A phenylalanine ends the target chain, and its ring lies in the binding site, alongside a helix and a short strand. The target is UPF0102 protein SAMN06265368_3047 from Cohaesibacter, and the binder is a nanobody. Every complex here is a computed model, and every binding outcome is a prediction rather than a measurement.

Target sequence: MPLHRPDKSKAQPSGKELKKRQTYKQGLKAERWAMWILRAKGYSIRAQRYKAQGGEIDLIAQKGKSLVFVEVKYRQSLEDALYSITPRNQARIVAASQHYLANHSCEAFETFRFDVMAFAPKKGLLPRYQHIENAFEAF

Starting nanobody: QLQLVESGGGLVQAGGSLRLSCTASGSFGLAGWFRQGPGKEREFVASIFVNSGITYYVDSVKGRFTISRDNAKNTLYLQMNSLKSEDTAVYYCAAFASEGGPMRRHWGKGTRVTVSS

The predicted pose of the binder on its target:
């Protein structure tokens, strides 16, 4: 008598899979917080998760003629979040930004910069965060 | 303040070639070429990140145009081959340079390219 085949569709996620899902969900929450903070500062959100040239930018925002490419990081401490930006990560952000700059009207903005918005778990009602303007350059 | 001076424009027959040059008065990071045809808005042509050399082209010029730079001379080039009548435009050099933080775009005055059939 052949035994029934185990149905992998019913298997519980492993501990590593649960951690990946939690990290992804925390990243989505941090991006939503970043968008609300940017809007409160007077920015409009032009794009989310913009992918091009093998790179990705978490948020693209604009205030007046200033265009901002924003990387959002969430870690257990603000220090860990800020130090998680690597040269490879920067290169991917820069590559995607080139595509964005090429495919939007040159009259829409006069300046651009790369910002980091770092988040860490709250100690009260709101998450701790830091907004670092001009966190790195495209040179 | 960054100054950009273009040269190399002119009249050329369809199928011909031209090389545009843009000399900058100082360092820049992302630079490129834009063009404005008769009755049209200014449009992107090509760009290059100076340090990495990563390039990007609008689809209509891929395989025909090549952007390059000479960092020692602060000079940007656009080699234009297999020119078509639709390439007729004023070509502008543009570059982003630091202004105490943000990167600000600077424009050259333009150089005219006319492609005759």
């Amino acid at each position: 008598m052949p035994l029934h085949r185990p149905d992998k569709s019913k298997a519980q996620p492993s501990g590593k899979e649960l951690k990946k899902r939690q990290t992804y969900k925390q990243g989505l929450k941090a991006e939503r917080w970043a968008m609300w903070i940017l809007r409160a500062k007077g920015y409009s959100i032009r794009a989310q998760r913009y992918k091009a040239q093998g790179g990705e930018i978490d948020l693209i925002a604009q205030k007046g003629k200033s265009l901002v490419f924003v990387e959002v990081k969430y870690r257990q401490s603000l220090e860990d979040a800020l130090y998680s930006i690597t040269p490879r990560n920067q290169a991917r952000i820069v590559a995607a930004s080139q595509h964005y700059l090429a495919n939007h009207s040159c009259e829409a903005f006069e300046t651009f910069r790369f910002d980091v918005m770092a988040f860490a778990p709250k100690k009260g009602l709101l998450p701790r965060y830091q907004h670092i303007e001009n966190a790195f350059e495209a040179f | 303040q960054l100054q950009l001076v273009e040269s190399g424009g002119g009249l050329v027959q369809a199928g011909g070639s031209l090389r545009l040059s843009c000399t900058a008065s100082g360092s820049f990071g992302l630079a490129g070429w834009f063009r404005q045809g008769p009755g049209k808005e200014r449009e992107f042509v090509a760009s290059i990140f100076v340090n990495s050399g990563i390039t990007y082209y609008v689809d209509s010029v891929k395989g025909r145009f090549t952007i390059s730079r000479d960092n020692a001379k602060n000079t940007l080039y656009l080699q234009m081959n297999s020119l078509k009548s639709e390439d007729t435009a004023v070509y502008y050099c543009a570059a982003f340079a630091s202004e105490g933080g943000p990167m600000r775009r600077h424009w050259g005055k333009g150089t005219r390219v006319t492609v005759s059939s």

Numbering runs sequentially along each chain, without an antibody scheme, and all substitutions are in the binder. At the start, the binder's CDR2 region lies along the target helix around Q98 and reaches the terminal F139. CDR3 pairs backbone to backbone with target E110 and F112, while the framework covers target A102 and C106. Each variant is built from the best design so far, the incumbent, and compared with it.

## Variant 1: T55S, Y56N, R105I

Q: In CDR2, T55 grazes the target, while Y56 rests against target Q53, Q98, H99 and A102 and hydrogen-bonds to H99 and N103. In CDR3, R105 meets target C106, F109 and E110. Are T55S, Y56N and R105I predicted to favour or disfavour binding?

A: They strongly disfavour predicted binding, and no reliable pose emerges. Asparagine probably cannot span the helix as tyrosine does, though the substitutions are not tested separately.

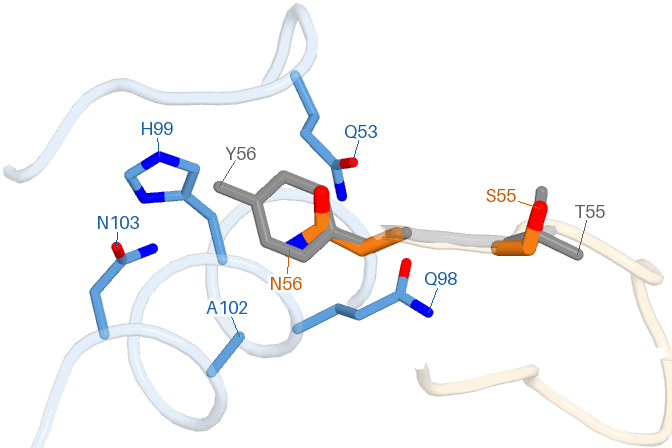
Y56N and T55S, overlaid on the earlier pose, with old side chains gray, new ones orange, and target Q53, Q98, H99, A102 and N103 blue. These views use one predicted model apiece and draw its polar contacts as dashes; a bond that most other predictions lack is treated as absent in the text.

## Variant 2: S47G, I48L

Q: At the start of CDR2, S47 hydrogen-bonds to target Q98, which binder I48 only brushes. Is the predicted effect of S47G with I48L on affinity positive, negative or null?

A: Strongly negative. The model cannot place the binder with confidence. Glycine removes the bonding hydroxyl and may also loosen the strand.

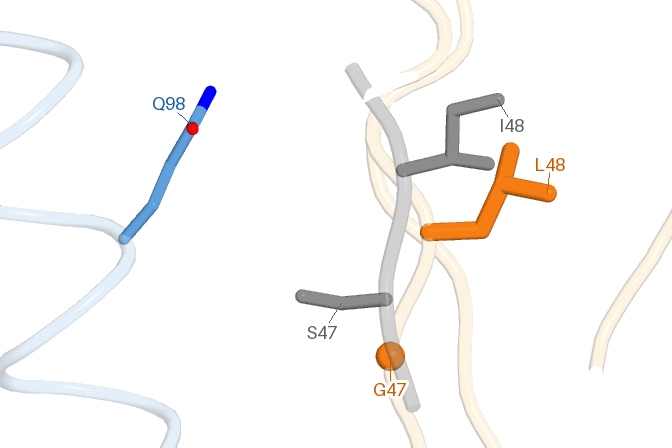
S47G and I48L beside target Q98.

## Variant 3: I54L, P102T, M103Y

Q: The backbone of I54 bonds to target Q98. In CDR3, P102 skims the target strand, and M103 pairs with target F112 while touching its ring and that of F139. After I54L, P102T and M103Y, is the binder expected to attach better?

A: Yes, it is predicted to attach better, and this becomes the incumbent. L54 adds packing against target A95 and Q98, and T102 meets target T111 and bonds to N134. Y103 keeps the methionine's contacts and reaches target F114, E137 and the A138 backbone, although binder F49 loses that alanine. An aromatic ring plausibly suits this phenylalanine cluster, but the gain belongs to the whole set.

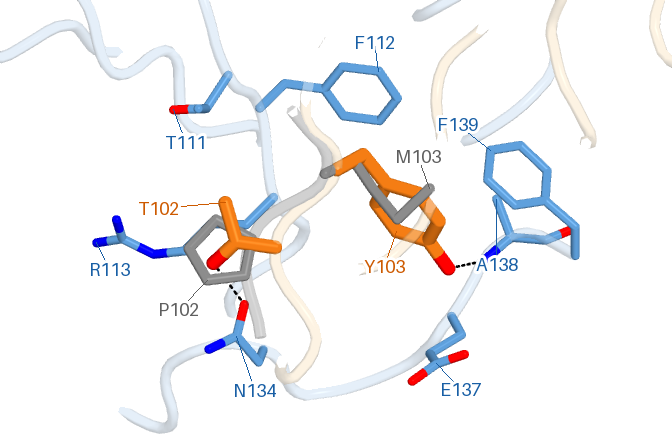
M103Y and P102T among target T111, F112, N134, A138 and F139.

## Variant 4: S47N, F96I

Q: S47 bonds to target Q98, and F96, early in CDR3, lies against target F109 and F112. Before S47N and F96I go on the order sheet, are they predicted to hurt binding?

A: Yes, predicted binding suffers badly, with no dependable pose. Asparagine may crowd the serine's place, and isoleucine may fill the ring's space poorly.

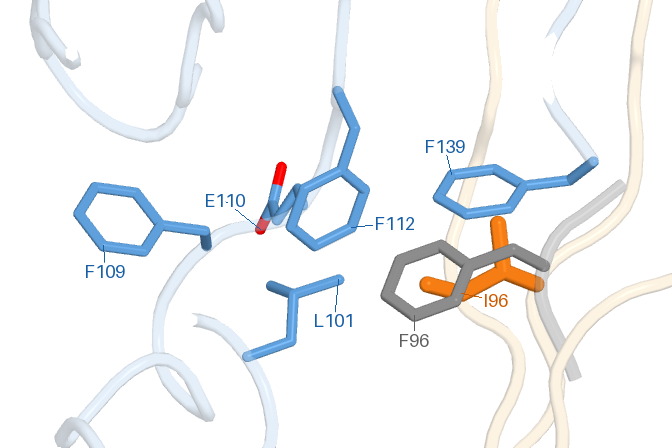
F96I near target L101, F109 and F112.

## Variant 5: N51S, T102G

Q: In the incumbent, N51 of CDR2 only grazes target F139, while T102 of CDR3 contacts target T111 and N134. Do N51S and T102G favour or disfavour modelled binding?

A: They favour it, and both are carried forward. S51 rests on target F139 and bonds to the A138 backbone, whereas binder G102 gives up the threonine's packing and hydrogen bond. The shorter serine may fit better, or glycine may ease the CDR3 turn.

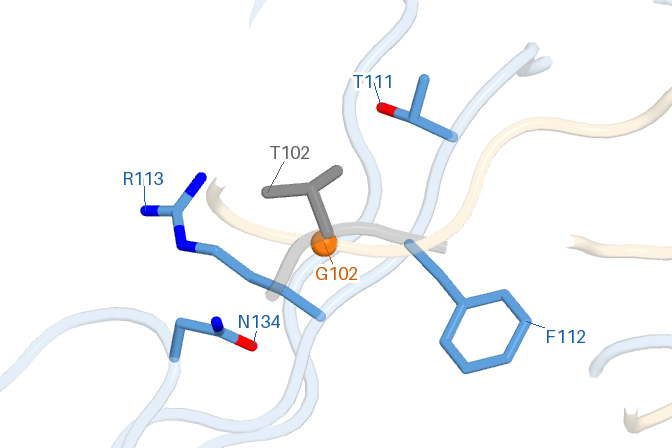
T102G beside target T111, F112, R113 and N134.

## Variant 6: F96L, Y103H

Q: F96 and Y103 both press on target F112, and the tyrosine also engages target A138 and F139. Is the computed effect of F96L with Y103H on affinity positive, negative or null?

A: Negative, by a wide margin. L96 still reaches target F112, and H103 hydrogen-bonds to that residue but no longer packs against it. Binder F34 and R42 lose target C106, and binder S51 loses its hydrogen bond. The smaller side chains probably cover this hydrophobic patch less fully.

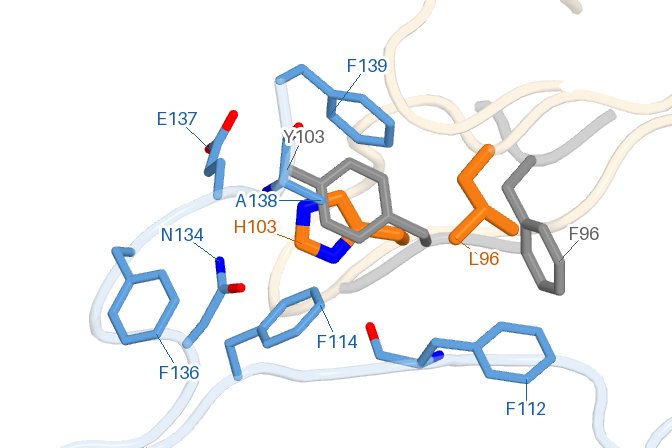
Y103H and F96L among target F112, E137, A138 and F139.

## Variant 7: G101A, Y103F

Q: G101 in CDR3 hardly reaches target R113 and N134. Y103 lies on target F112 and F139 and bonds to the A138 backbone. Could you say whether G101A and Y103F make the modelled binder attach better?

A: No, it is predicted to attach far less well. F103 keeps the ring contacts but loses the bond to target A138, and binder S47 and S51 lose their hydrogen bonds too. Either the missing hydroxyl or a stiffer turn could be responsible.

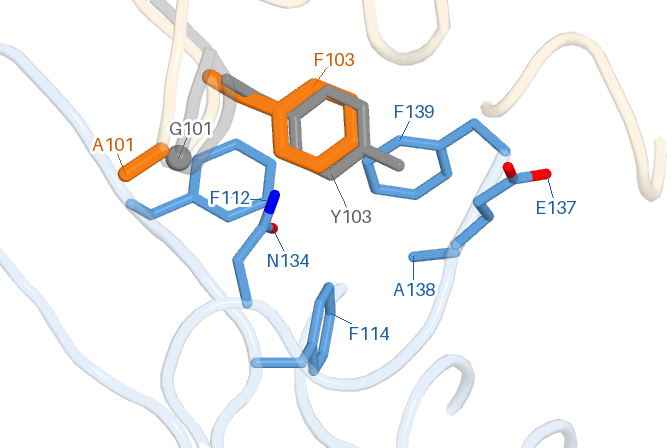
Y103F and G101A near target F112, N134, A138 and F139.

## Variant 8: G29L, I48S, F96V

Q: G29 in CDR1 skims target F139, binder I48 brushes target Q98, and binder F96 leans on target F112. Before we order G29L, I48S and F96V, should we expect them to hurt binding?

A: Yes, predicted binding suffers greatly, and no convincing pose remains. Valine may be too short to replace the ring, and serine may weaken the hydrophobic support under CDR2.

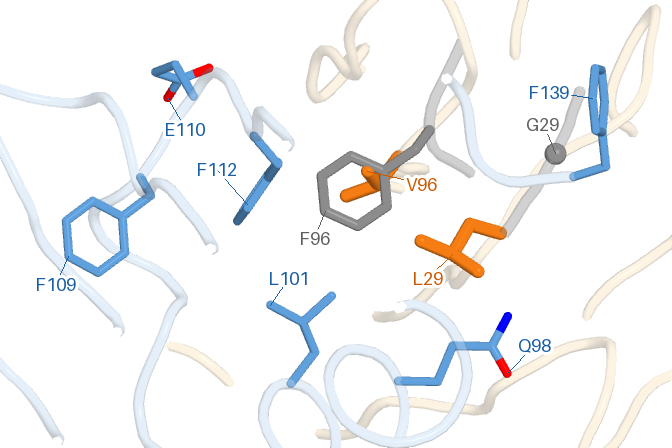
F96V and G29L near target L101, F109, F112 and F139.

## Variant 9: T55V, G102A

Q: T55 makes glancing contact with target Q53 and Q98, as binder G102 does with target F112, R113 and N134. Do T55V and G102A favour or disfavour predicted binding?

A: They disfavour it. Neither new side chain gains a firm contact, while S51 loses its hydrogen bond and L54 its packing on the target helix. The cost appears indirect, perhaps arising through loop shape.

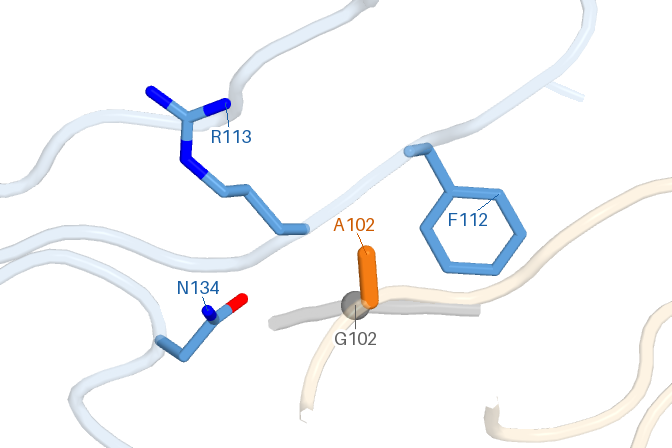
G102A beside target F112, R113 and N134.

## Variant 10: F49H, Y56D, R105H

Q: F49 in CDR2 spans target V94, Q98, A138 and F139. Y56 covers the target helix, and R105 holds target C106, F109 and E110. Is the predicted effect of F49H, Y56D and R105H on affinity positive, negative or null?

A: Heavily negative, with no trustworthy pose. Three packing side chains change together, and putting polar or charged groups in place of the two aromatics probably sacrifices buried nonpolar surface.

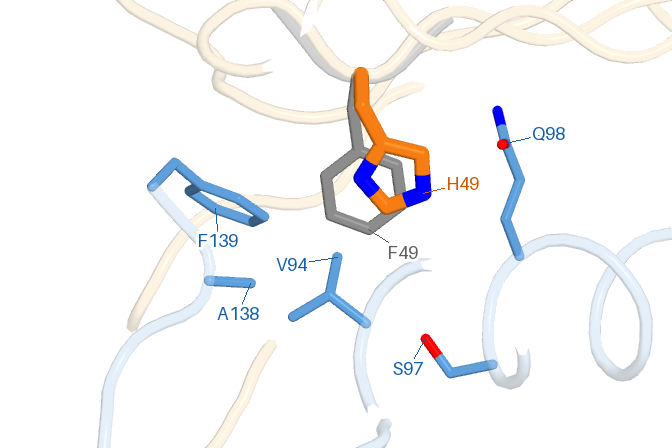
F49H, overlaid on the earlier pose, with target V94, Q98, A138 and F139.

## Variant 11: F96G, G102T

Q: F96 sits against target F112, and binder G102 lightly touches the same strand. After F96G and G102T, is the binder predicted to attach better?

A: No, far less well, and the model finds no secure placement. An earlier incumbent accommodates T102, so removal of the F96 ring is the likelier main cause.

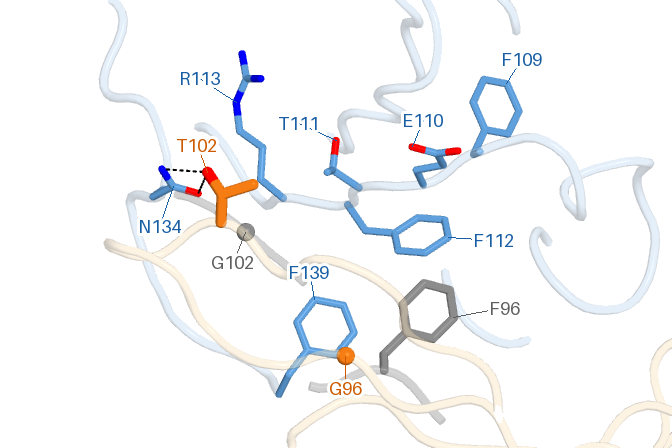
G102T and F96G near target F109, T111, F112 and N134.

## Variant 12: L30H, I48S

Q: L30 in CDR1 nestles against target F112 and F139, while binder I48 scarcely meets target Q98. Before L30H and I48S are ordered, does the model say they hurt binding?

A: Yes, predicted binding suffers severely. H30 leaves both rings for target L101, and binder S48 has no lasting contact. Binder V50 and S52 gain contacts, but S47 and S51 lose their hydrogen bonds. This suggests that the polar replacements unsettle both loops.

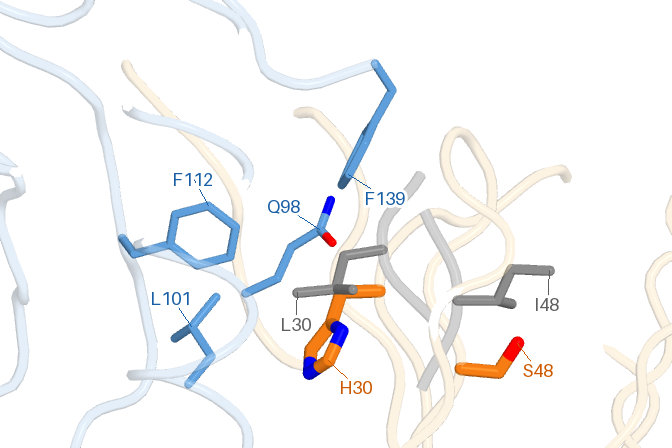
L30H and I48S with target Q98, L101, F112 and F139.

## Variant 13: G29L, R105L

Q: G29 grazes target F139. R105 lies along target C106 and F109 and bonds to the backbones of C106 and E110. Are G29L and R105L expected to favour or disfavour binding?

A: They sharply disfavour predicted binding, leaving no credible pose. Leucine lacks arginine's reach and polar tip, and it may be too bulky at position 29.

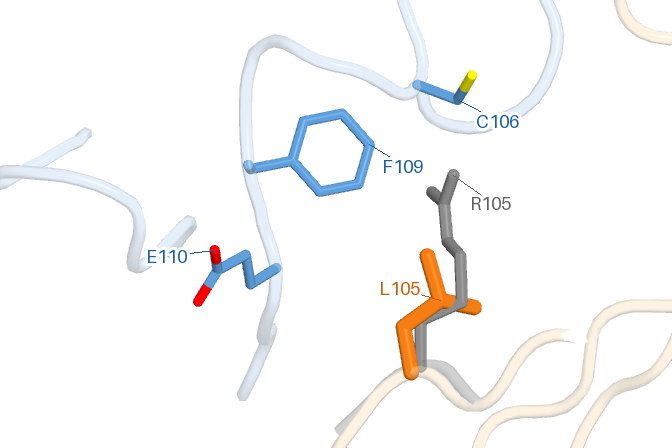
R105L, overlaid on the earlier pose, with target C106, F109 and E110.

## Variant 14: Y103W, R105E

Q: Y103 and R105 pair their backbones with target F112 and E110, and their side chains meet target F139 and C106, respectively. Is the modelled effect of Y103W with R105E on affinity positive, negative or null?

A: Very negative. The binder adopts a different pose, in which W103 has no stable contact and E105 touches and bonds to target W36. The larger ring may not fit, and glutamate may be repelled by target E110.

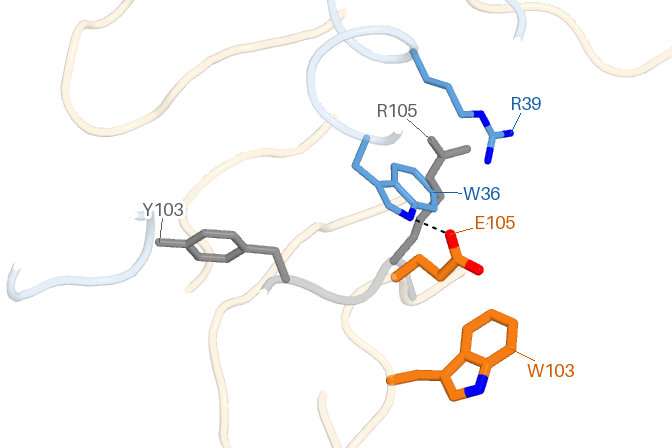
Y103W and R105E, with the old binder overlaid on the new pose, near target W36 and R39.

## Variant 15: S47G, I48V, F49H

Q: S47 bonds to target Q98, binder I48 brushes it, and binder F49 bridges the target's helix and tail. Would you expect better attachment after S47G, I48V and F49H?

A: No, predicted attachment is much poorer. H49 bonds to target Q98 and keeps F139 but loses V94 and A138. Binder G47 and V48 make no lasting contact, L54 releases target Q98, and binder S51 loses its bond. The new hydrogen bond apparently cannot replace that network.

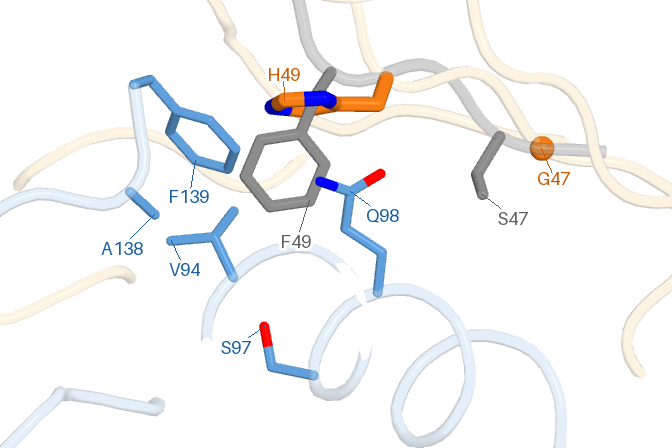
F49H and S47G near target V94, Q98, A138 and F139.

## Variant 16: G29A, F49I

Q: G29 only skims target F139, while binder F49 covers target V94, Q98, A138 and F139. Before G29A and F49I go on the order sheet, are they predicted to hurt binding?

A: No, they actually help in the model, and this becomes the incumbent. A29 now packs against target F139, binder I49 keeps target V94, Q98 and F139, and binder F96 gains target L101. Binder S51 and Y103 lose their bonds to target A138, and binder R105 loses target F109. Snugger nonpolar packing may outweigh those losses, though neither substitution is tested alone.

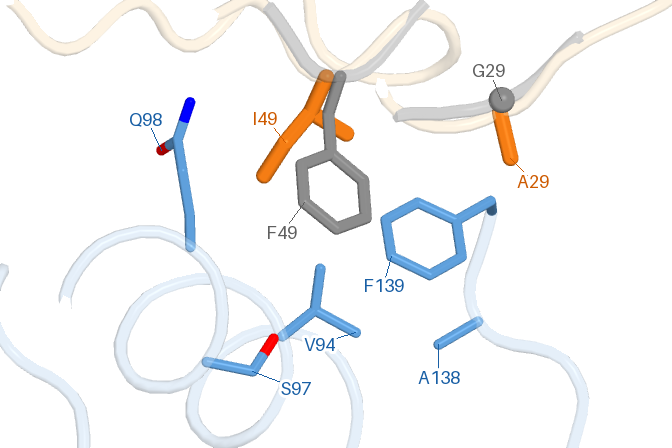
F49I and G29A near target V94, Q98, A138 and F139.

## What this target wants

Variant 16 is the overall best and is predicted to bind far better than the start. It carries G29A, F49I, N51S, I54L, P102G and M103Y.

Final nanobody: QLQLVESGGGLVQAGGSLRLSCTASGSFALAGWFRQGPGKEREFVASIIVSSGLTYYVDSVKGRFTISRDNAKNTLYLQMNSLKSEDTAVYYCAAFASEGGGYRRHWGKGTRVTVSS

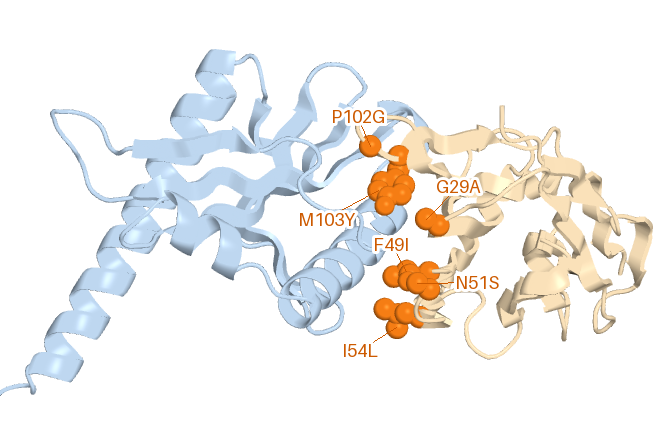
The final complex, with the target pale blue, the binder pale orange, and side chains that differ from the start as orange spheres.

The predictions favour nonpolar cover for target F112 and F139, supplied by the binder's small A29, aliphatic L30 and I49, and aromatic F96 and Y103. Along the target helix, they favour serine at binder position 47 to bond with target Q98, leucine at 54 and tyrosine at 56. Small residues suit binder positions 51 and 102, and hydrogen bonds to target A138 appear dispensable. CDR3 keeps its backbone pairing through Y103 and R105, with R104 forming a salt bridge to target E110, while binder F34, R42 and W107 surround target C106.

Because every variant combines substitutions, the warnings for individual positions are inferences. The predictions argue against shrinking F96, replacing S47, Y56, Y103 or R105, putting leucine at 29, or making positions 30, 48 and 49 polar.